# Shaping a nanobody against a putative pre-16S rRNA nuclease

The starting design is a nanobody of 114 residues, and the model cannot say with confidence where it sits on its target. That target is a putative bacterial pre-16S rRNA nuclease, or possibly one domain of it.

Target sequence: MKRILCLDVGTKRIGVAISDPFGWTAQGLETIARQNAAKDFGKIADLCHSYEVEHVIVGIPLNQEGEVGKEANKINRFQKKLQVFFEEKKMPLLVEGWDERYSTAEAEERLIEMDVSRAKRRKVIDKMAAVIILESYLREHS

Starting nanobody: QVQLVETGGGLVQPGGSLRLSCTASGFKGDNYVATWYRQAPGKQRELVAVIKLADGKTNYTDSVRGRFTISRDNTKNMVYLQMNSLKPEDTAVYYCNVGGLLSWGQGTQVTVSS

Co-folded model of the target and the binder:
């Protein structure tokens, strides 16, 4: 039973979520503080080895019309570079983009509803956004 | 604020039964999946059972299938794990989780020993 890893890629941080072995639920795993491509991809690869991941989902922030804007282009490049990194490491991992429109806004709403302080929300928002993206993926593929 | 509290653990003899409870406060709606995990000393935390809160569909790891039953009561915000035919290898701290919660509760200890 292989797990799915989900990434919410930001400028300074990457939120990480992981599925259960049945593909029913998403759980926040950690937040990676970005340094450089080699170190960031290395941390992602380490997580994939530790949890026996064979499928990585990267959230694509499309605009309201479902179109690829400036931020989505940056993430598309990240996704392609990550795929090349896995191929160079001989890791048989699939890297797939997934529509994550409004995932950060939904994450903020959930954290507000949970009465999480503004300071604490900023610390965990990327991880919660990754959970929401992965939940959306699992609902569509169940 | 969302909180998870596991209760119902204890010491039982092999072949005995326990019912674990998970109180999950602070959630809105029932579009979540509830999960029980367990962690034995020196081992990785492992999945035990899952239930979709909306429709009650369940799944189990092979090691507990037929012996454990996960259930829920949405009106009380409760999730349960009925554990029957307990074995020494079921000894662990049991944790629940609901939705994509970012932290774990303290868990509840289950010890199966003569």
């Amino acid at each position: 039973m292989k797990r799915i890893l989900c990434l919410d890629v930001g400028t300074k941080r990457i939120g990480v979520a992981i599925s259960d072995p049945f593909g029913w639920t998403a759980q926040g795993l950690e937040t990676i503080a970005r340094q450089n491509a080699a170190k960031d991809f290395g941390k992602i690869a380490d997580l994939c080895h530790s949890y026996e991941v064979e499928h990585v989902i990267v959230g694509i922030p499309l605009n309201q019309e479902g179109e690829v804007g400036k931020e989505a282009n940056k993430i598309n490049r990240f996704q392609k570079k990550l795929q090349v990194f896995f191929e160079e490491k001989k890791m048989p991992l699939l890297v797939e983009g997934w529509d994550e429109r409004y995932s950060t806004a939904e994450a903020e709403e959930r954290l507000i509803e949970m009465d999480v302080s503004r300071a604490k929300r900023r610390k965990v928002i990327d991880k919660m956004a990754a959970v929401i993206i992965l939940e959306s993926y699992l609902r569509e593929h169940s | 604020q969302v909180q998870l509290v596991e209760t119902g653990g204890g010491l039982v003899q092999p072949g005995g039964s326990l019912r674990l409870s998970c109180t999950a406060s602070g959630f809105k709606g029932d579009n979540y999946v509830a999960t029980w995990y367990r962690q034995a000393p020196g081992k990785q935390r492992e999945l035990v059972a899952v239930i979709k809160l909306a429709d009650g569909k369940t799944n189990y790891t092979d090691s507990v299938r037929g012996r454990f039953t996960i259930s829920r009561d949405n009106t009380k915000n409760m999730v349960y794990l009925q554990m029957n035919s307990l074995k020494p290898e079921d000894t662990a701290v049991y944790y629940c989780n609901v939705g994509g919660l970012l932290s774990w509760g303290q868990g509840t200890q289950v010890t199966v020993s003569s």

Every structure and outcome here is a prediction, with no affinity measurement behind it. Each round makes substitutions in the template, the best design so far, and is judged against it. Residues are numbered sequentially along each chain, not by an antibody scheme.

## The binding loops, chiefly CDR2 and CDR3

What does K52R/N59D do in CDR2? Predicted affinity decreases. The first substitution keeps a positive charge and the second adds a negative one, but neither design has a reliable placement, so no contact explains the loss.

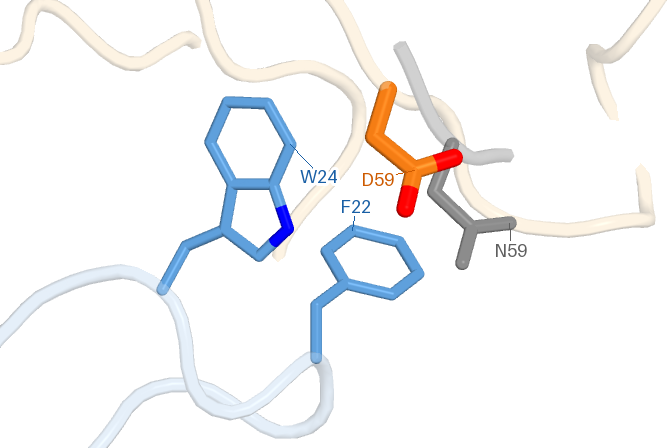
N59D is shown with target F22 and W24; in all close-ups the old side chain is gray, the new one orange and the target's residues blue. Each close-up shows one of several predicted models, with close polar atoms joined by dashes; the text goes by what most predictions agree on, which may be fewer bonds.

How does L101F fare in CDR3? It is predicted to be tolerated. An aromatic ring replaces the branched leucine, yet the pose stays uncertain and the starting design remains the template.

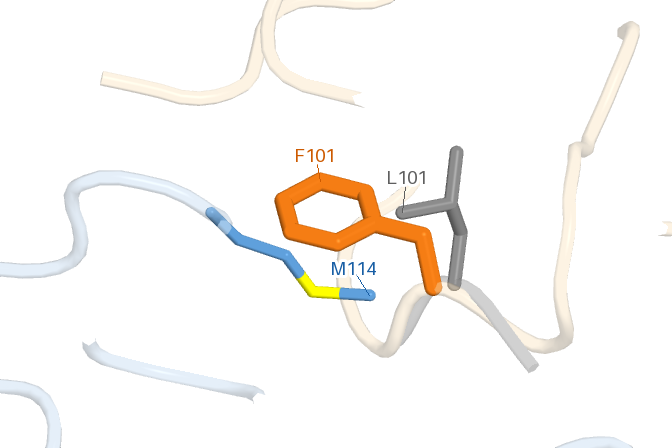
L101F is shown with target M114.

What about G99D/L101V, both in CDR3? The calculation has no real preference. An acid in place of glycine and a smaller hydrophobic group in place of leucine leave the binding mode unresolved.

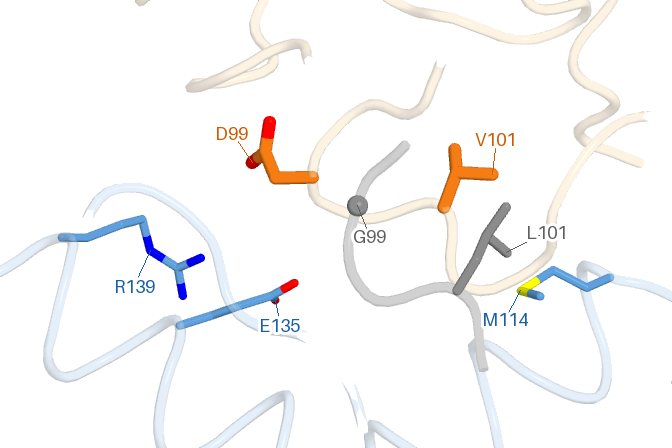
G99D/L101V is shown with target M114, E135 and R139.

What follows from L101Y? Predicted affinity is essentially unchanged. Tyrosine adds a hydroxyl to the ring tried earlier, again with no dependable contacts to interpret.

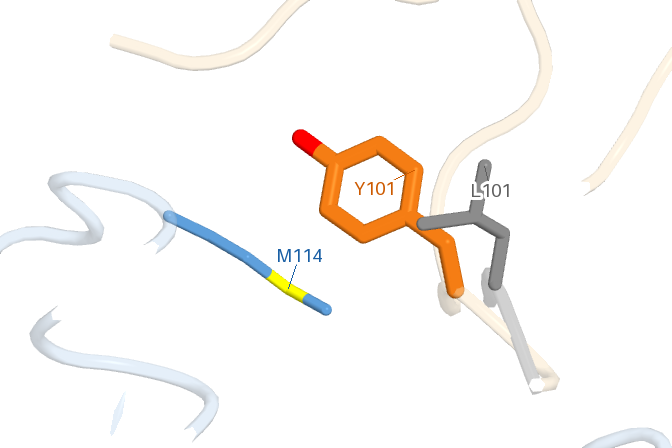
L101Y is shown with target M114.

How does N59Y/G99R compare? It is inferior by the score. CDR2 and CDR3 each receive a larger side chain, but the pose is uncertain and the cost cannot be assigned to either.

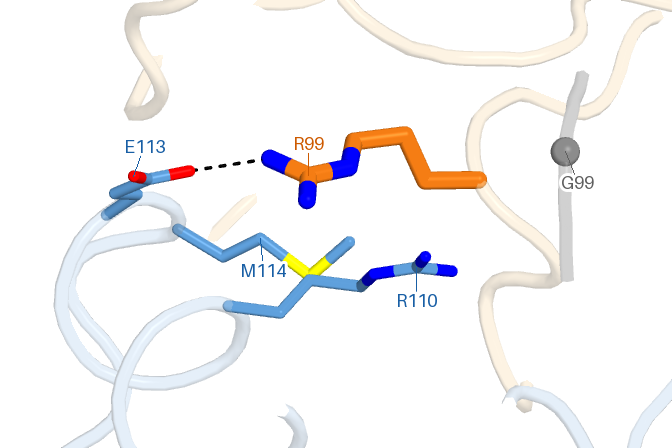
G99R is shown with target R110, E113 and M114.

What does G100K do in CDR3? It is predicted to be damaging. Lysine adds length and charge while restricting the backbone, and without a trustworthy pose any of these could be responsible.

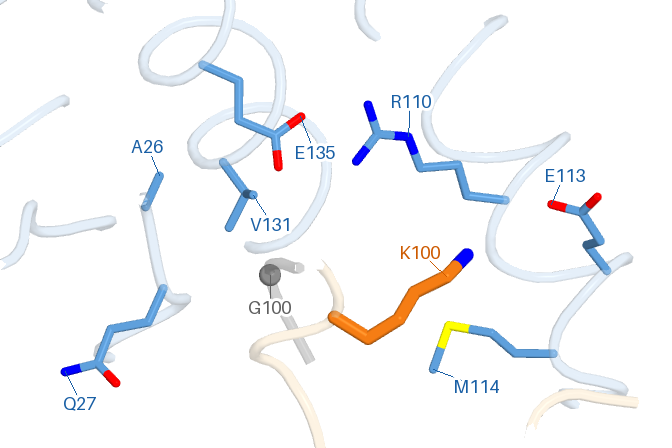
G100K is shown with target A26, Q27, R110, E113, M114, V131 and E135.

What comes of V33T/N59S, in CDR1 and CDR2? The variant is less likely to bind, by the model. Both new side chains are small and carry hydroxyls, but no reliable contacts show why the pair loses ground.

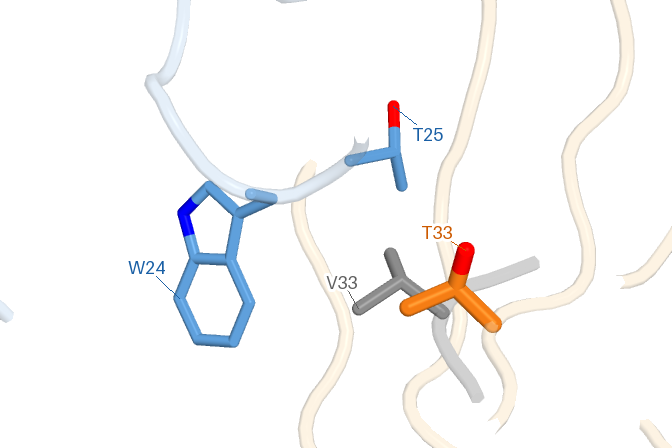
V33T is shown with target W24 and T25.

How does L101V behave alone? It is predicted to be tolerated. The leucine had no definable partner, whereas the valine makes a backbone hydrogen bond to Q27, on a strand of the target. That contact brings no clear gain, and the substitution is not kept.

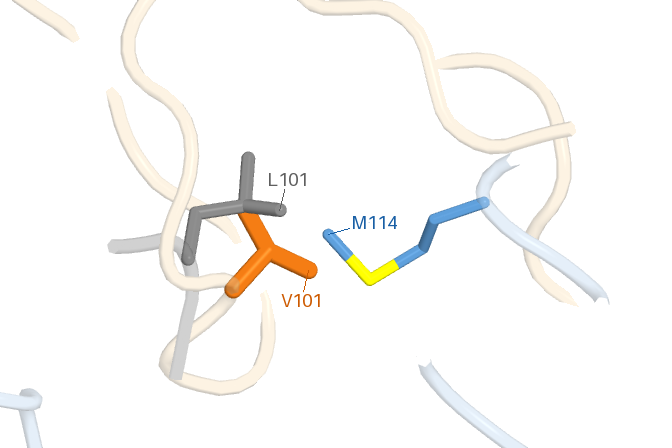
L101V is shown with target M114.

What is the effect of N97T in CDR3? The score is about level. Exchanging an amide for a shorter, branched alcohol leaves the nanobody's position in doubt.

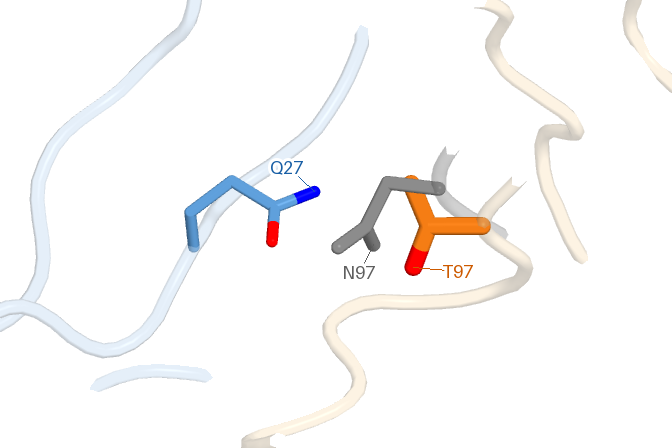
N97T is shown with target Q27.

And N59I in CDR2? It is disfavored by the calculation, with no firm pose to explain why. Every variant that replaces the binder's N59 has fallen behind, though only this one isolates the position. The starting design is still the template.

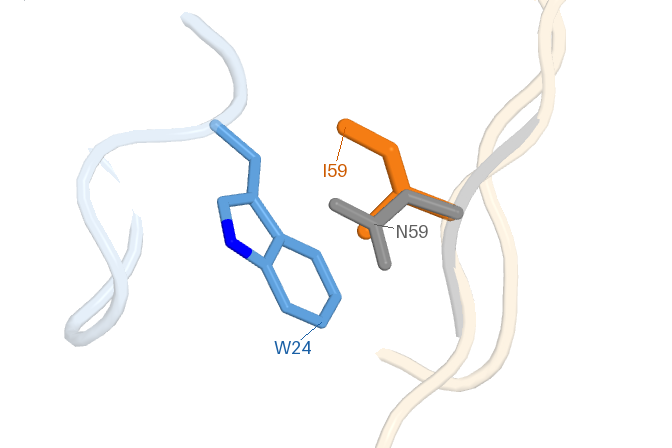
N59I is shown with target W24, with the old binder laid onto the new pose.

## CDR1, CDR2 and the target loop around W24

What happens with Y32R/K57E, in CDR1 and CDR2? Predicted affinity increases, and the pair enters the template. The nanobody now has a definable pose, in which its E57 rests against target W24, plausibly through the carbon stem of the glutamate. Its R32 lies near target R110, a pairing of positive charges that would normally repel. The gain may come despite that pairing, but neither substitution is tested alone.

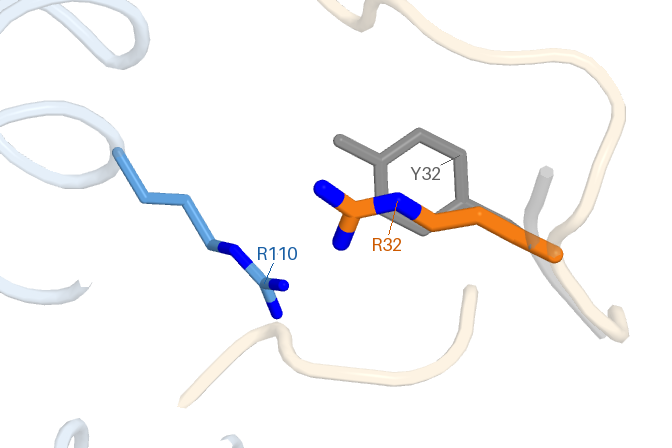
Y32R is shown with target R110.

Does D30S/V33Y in CDR1 make a difference? Hardly any, by the score, so the template stands. Binder position 30 has no consistent partner before or after. V33 touches target W24 and T25, while the tyrosine retains only T25. Elsewhere, binder L47 meets target D20, and binder R32 approaches another positive charge, target R139. These shifts may offset one another.

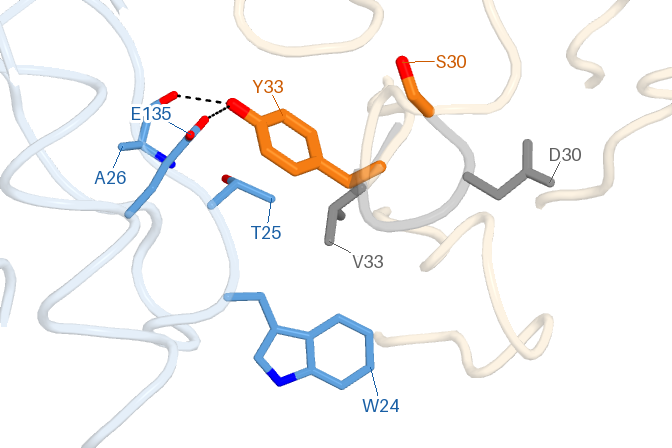
V33Y/D30S is shown with target W24, T25, A26 and E135.

How does G26S/V50Y, in CDR1 and CDR2, turn out? It is predicted to be damaging, and the pose becomes uncertain. In the template, the binder's G26 makes no lasting contact, but its V50 nestles against target F22 and W24. A tyrosine may be too large beside those rings, although the serine could also contribute.

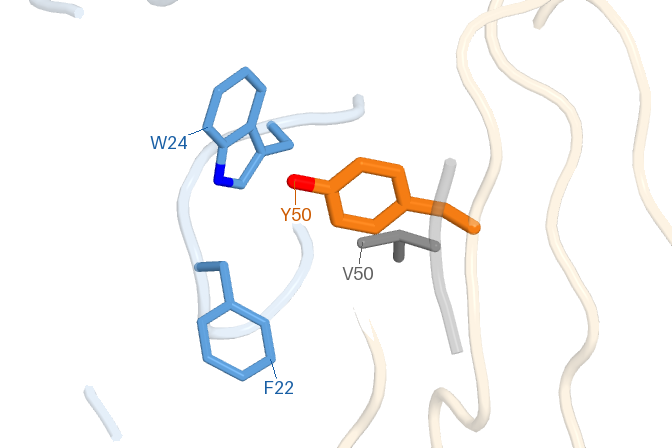
V50Y is shown with target F22 and W24.

## The three loops and the target's loop, strand and helices

What does R32F/G100F, in CDR1 and CDR3, change? Predicted affinity stays about the same, and the pair is not kept. Binder F32 replaces the like-charge pairing with nonpolar contact to target R110 and M114. Binder F100 reaches target A107, R110, L111 and E135, but gives up the glycine's main-chain hydrogen bond with target A26.

The binder's L47 also gains target D20, while its L102 loses target K127 and its W104 loses target Q27. The new packing seems to be traded for existing contacts.

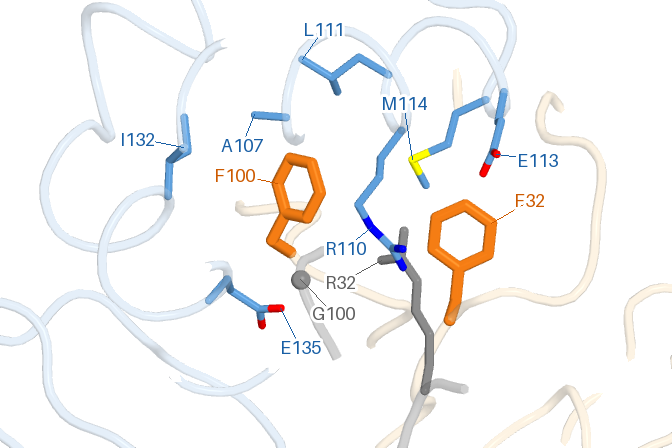
G100F/R32F is shown with target A107, R110, L111, E113, M114, I132 and E135.

Where does V50F/K52A leave CDR2? The variant is far inferior by the score and can no longer be placed reliably. In the template, V50 contacts target F22 and W24, and K52 lies against W24. Phenylalanine may crowd this patch, as suspected for tyrosine, while alanine removes the long lysine chain that can cover a tryptophan ring. Their separate effects are unknown.

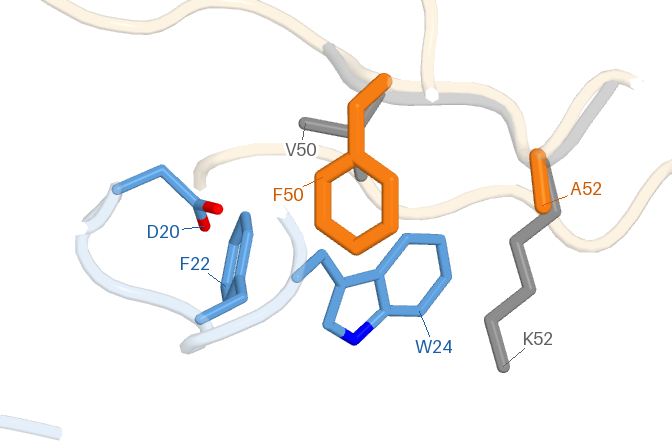
V50F/K52A is shown with target D20, F22 and W24, with the variant laid onto the earlier design's pose.

What does the model make of G100H/L101I in CDR3? It disfavors the pair. The template's G100 hydrogen bonds to the main chain of target A26, and its L101 touches target M114, but the variant has no dependable pose. Losing glycine may disturb the loop, although the earlier variant carrying F100 shows that bulk there can be accommodated.

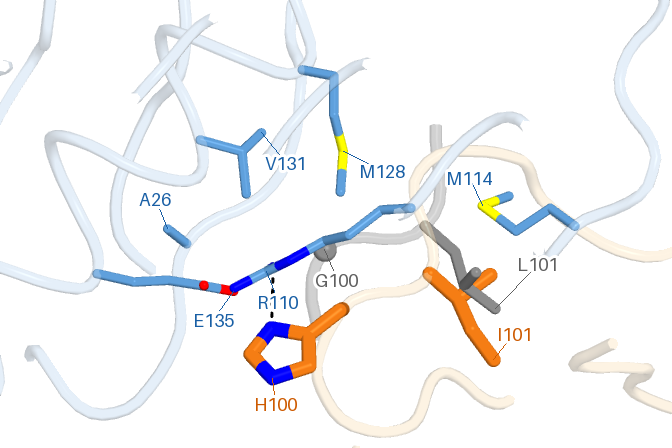
G100H/L101I is shown with target A26, R110, M114, M128, V131 and E135.

What about L101N in CDR3? It is predicted to be advantageous and joins the template. Leucine's hydrophobic contact with target M114 gives way to a backbone hydrogen bond with target Q27. Asparagine may help the loop lie along the target's strand. Valine formed such a bond in the starting design without a gain, so the bond alone is probably not the whole explanation.

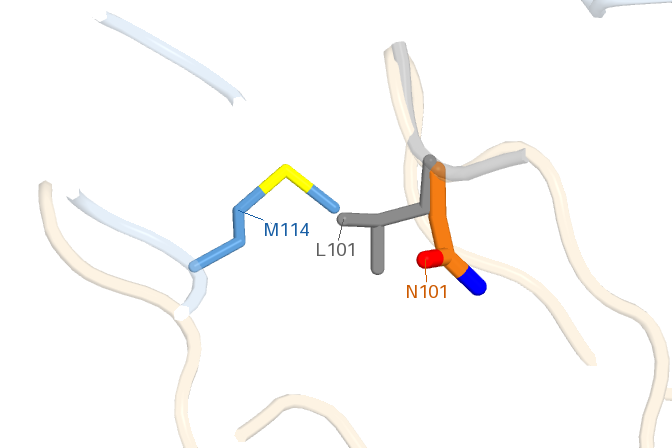
L101N is shown with target M114.

How does V33G/G99S, in CDR1 and CDR3, compare? Predicted affinity increases greatly, and both substitutions are carried forward. Binder V33 touched target W24 and T25, whereas the glycine just grazes T25. Binder G99 only brushed target T25, A26 and E135, whereas the serine sits against T25 and hydrogen bonds to the A26 backbone.

The binder's N97 and V98 also engage target Q27, and its K28 meets target E113, though its Q44 loses contact with target Y51. Removing the valine may let CDR3 settle closer to the strand, but the credit belongs to the pair.

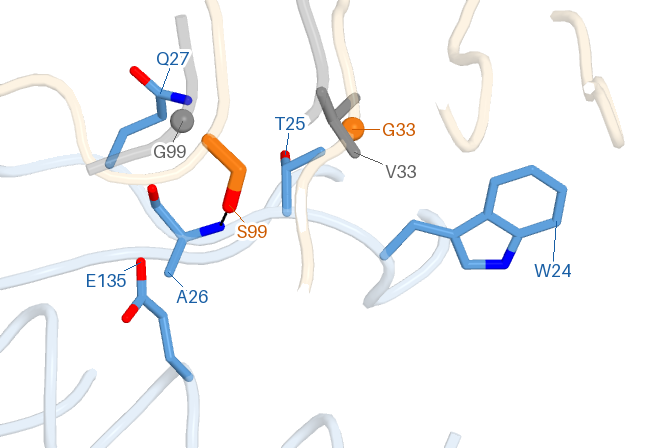
G99S/V33G is shown with target W24, T25, A26, Q27 and E135.

## The interface as a whole

The best design carries Y32R/V33G/K57E/G99S/L101N. It is far superior to the start by the score, and its predicted interface is confident.

Final nanobody: QVQLVETGGGLVQPGGSLRLSCTASGFKGDNRGATWYRQAPGKQRELVAVIKLADGETNYTDSVRGRFTISRDNTKNMVYLQMNSLKPEDTAVYYCNVSGNLSWGQGTQVTVSS

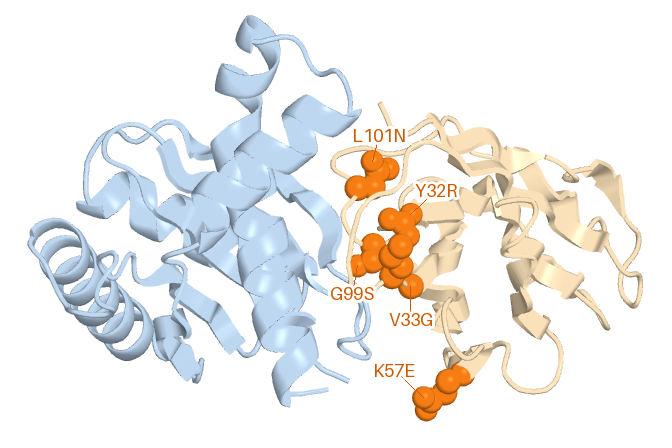
The final complex is shown with the target pale blue, the binder pale orange and the side chains that differ from the start as orange spheres.

The predictions favor a CDR3 that hydrogen bonds along the target's A26–G28 strand. Binder N97 and the V98 backbone engage Q27, S99 and G100 bond to the A26 backbone, and N101 pairs main chain to main chain with G28. Small or polar side chains suit positions 99–101, with glycine at 33 accompanying serine at 99. Next to them, the hydrophobic L102 contacts target V124, K127 and M128.

The target's exposed loop takes nonpolar contact. Binder L47 covers P21 and F22, V50 and N59 meet F22 and W24, K52 and E57 flank W24, and T35 touches T25. The calculations favor keeping a compact valine at 50, a long side chain at 52 and asparagine at 59, though the evidence for 50 and 52 comes from paired substitutions.

Complementary charges and hydrogen bonds complete the modelled interface. Binder K28 and D30 form salt bridges with target E113 and R139, respectively. In the framework, Y37 bonds to target R3, and Q1 and Q44 bond to the backbones of target M114 and S50.

The predictions argue against aromatic residues at binder position 50, replacing N59, and lysine at 100. Extra hydrophobic bulk at 100 or 101 brings no predicted gain in the variants tried.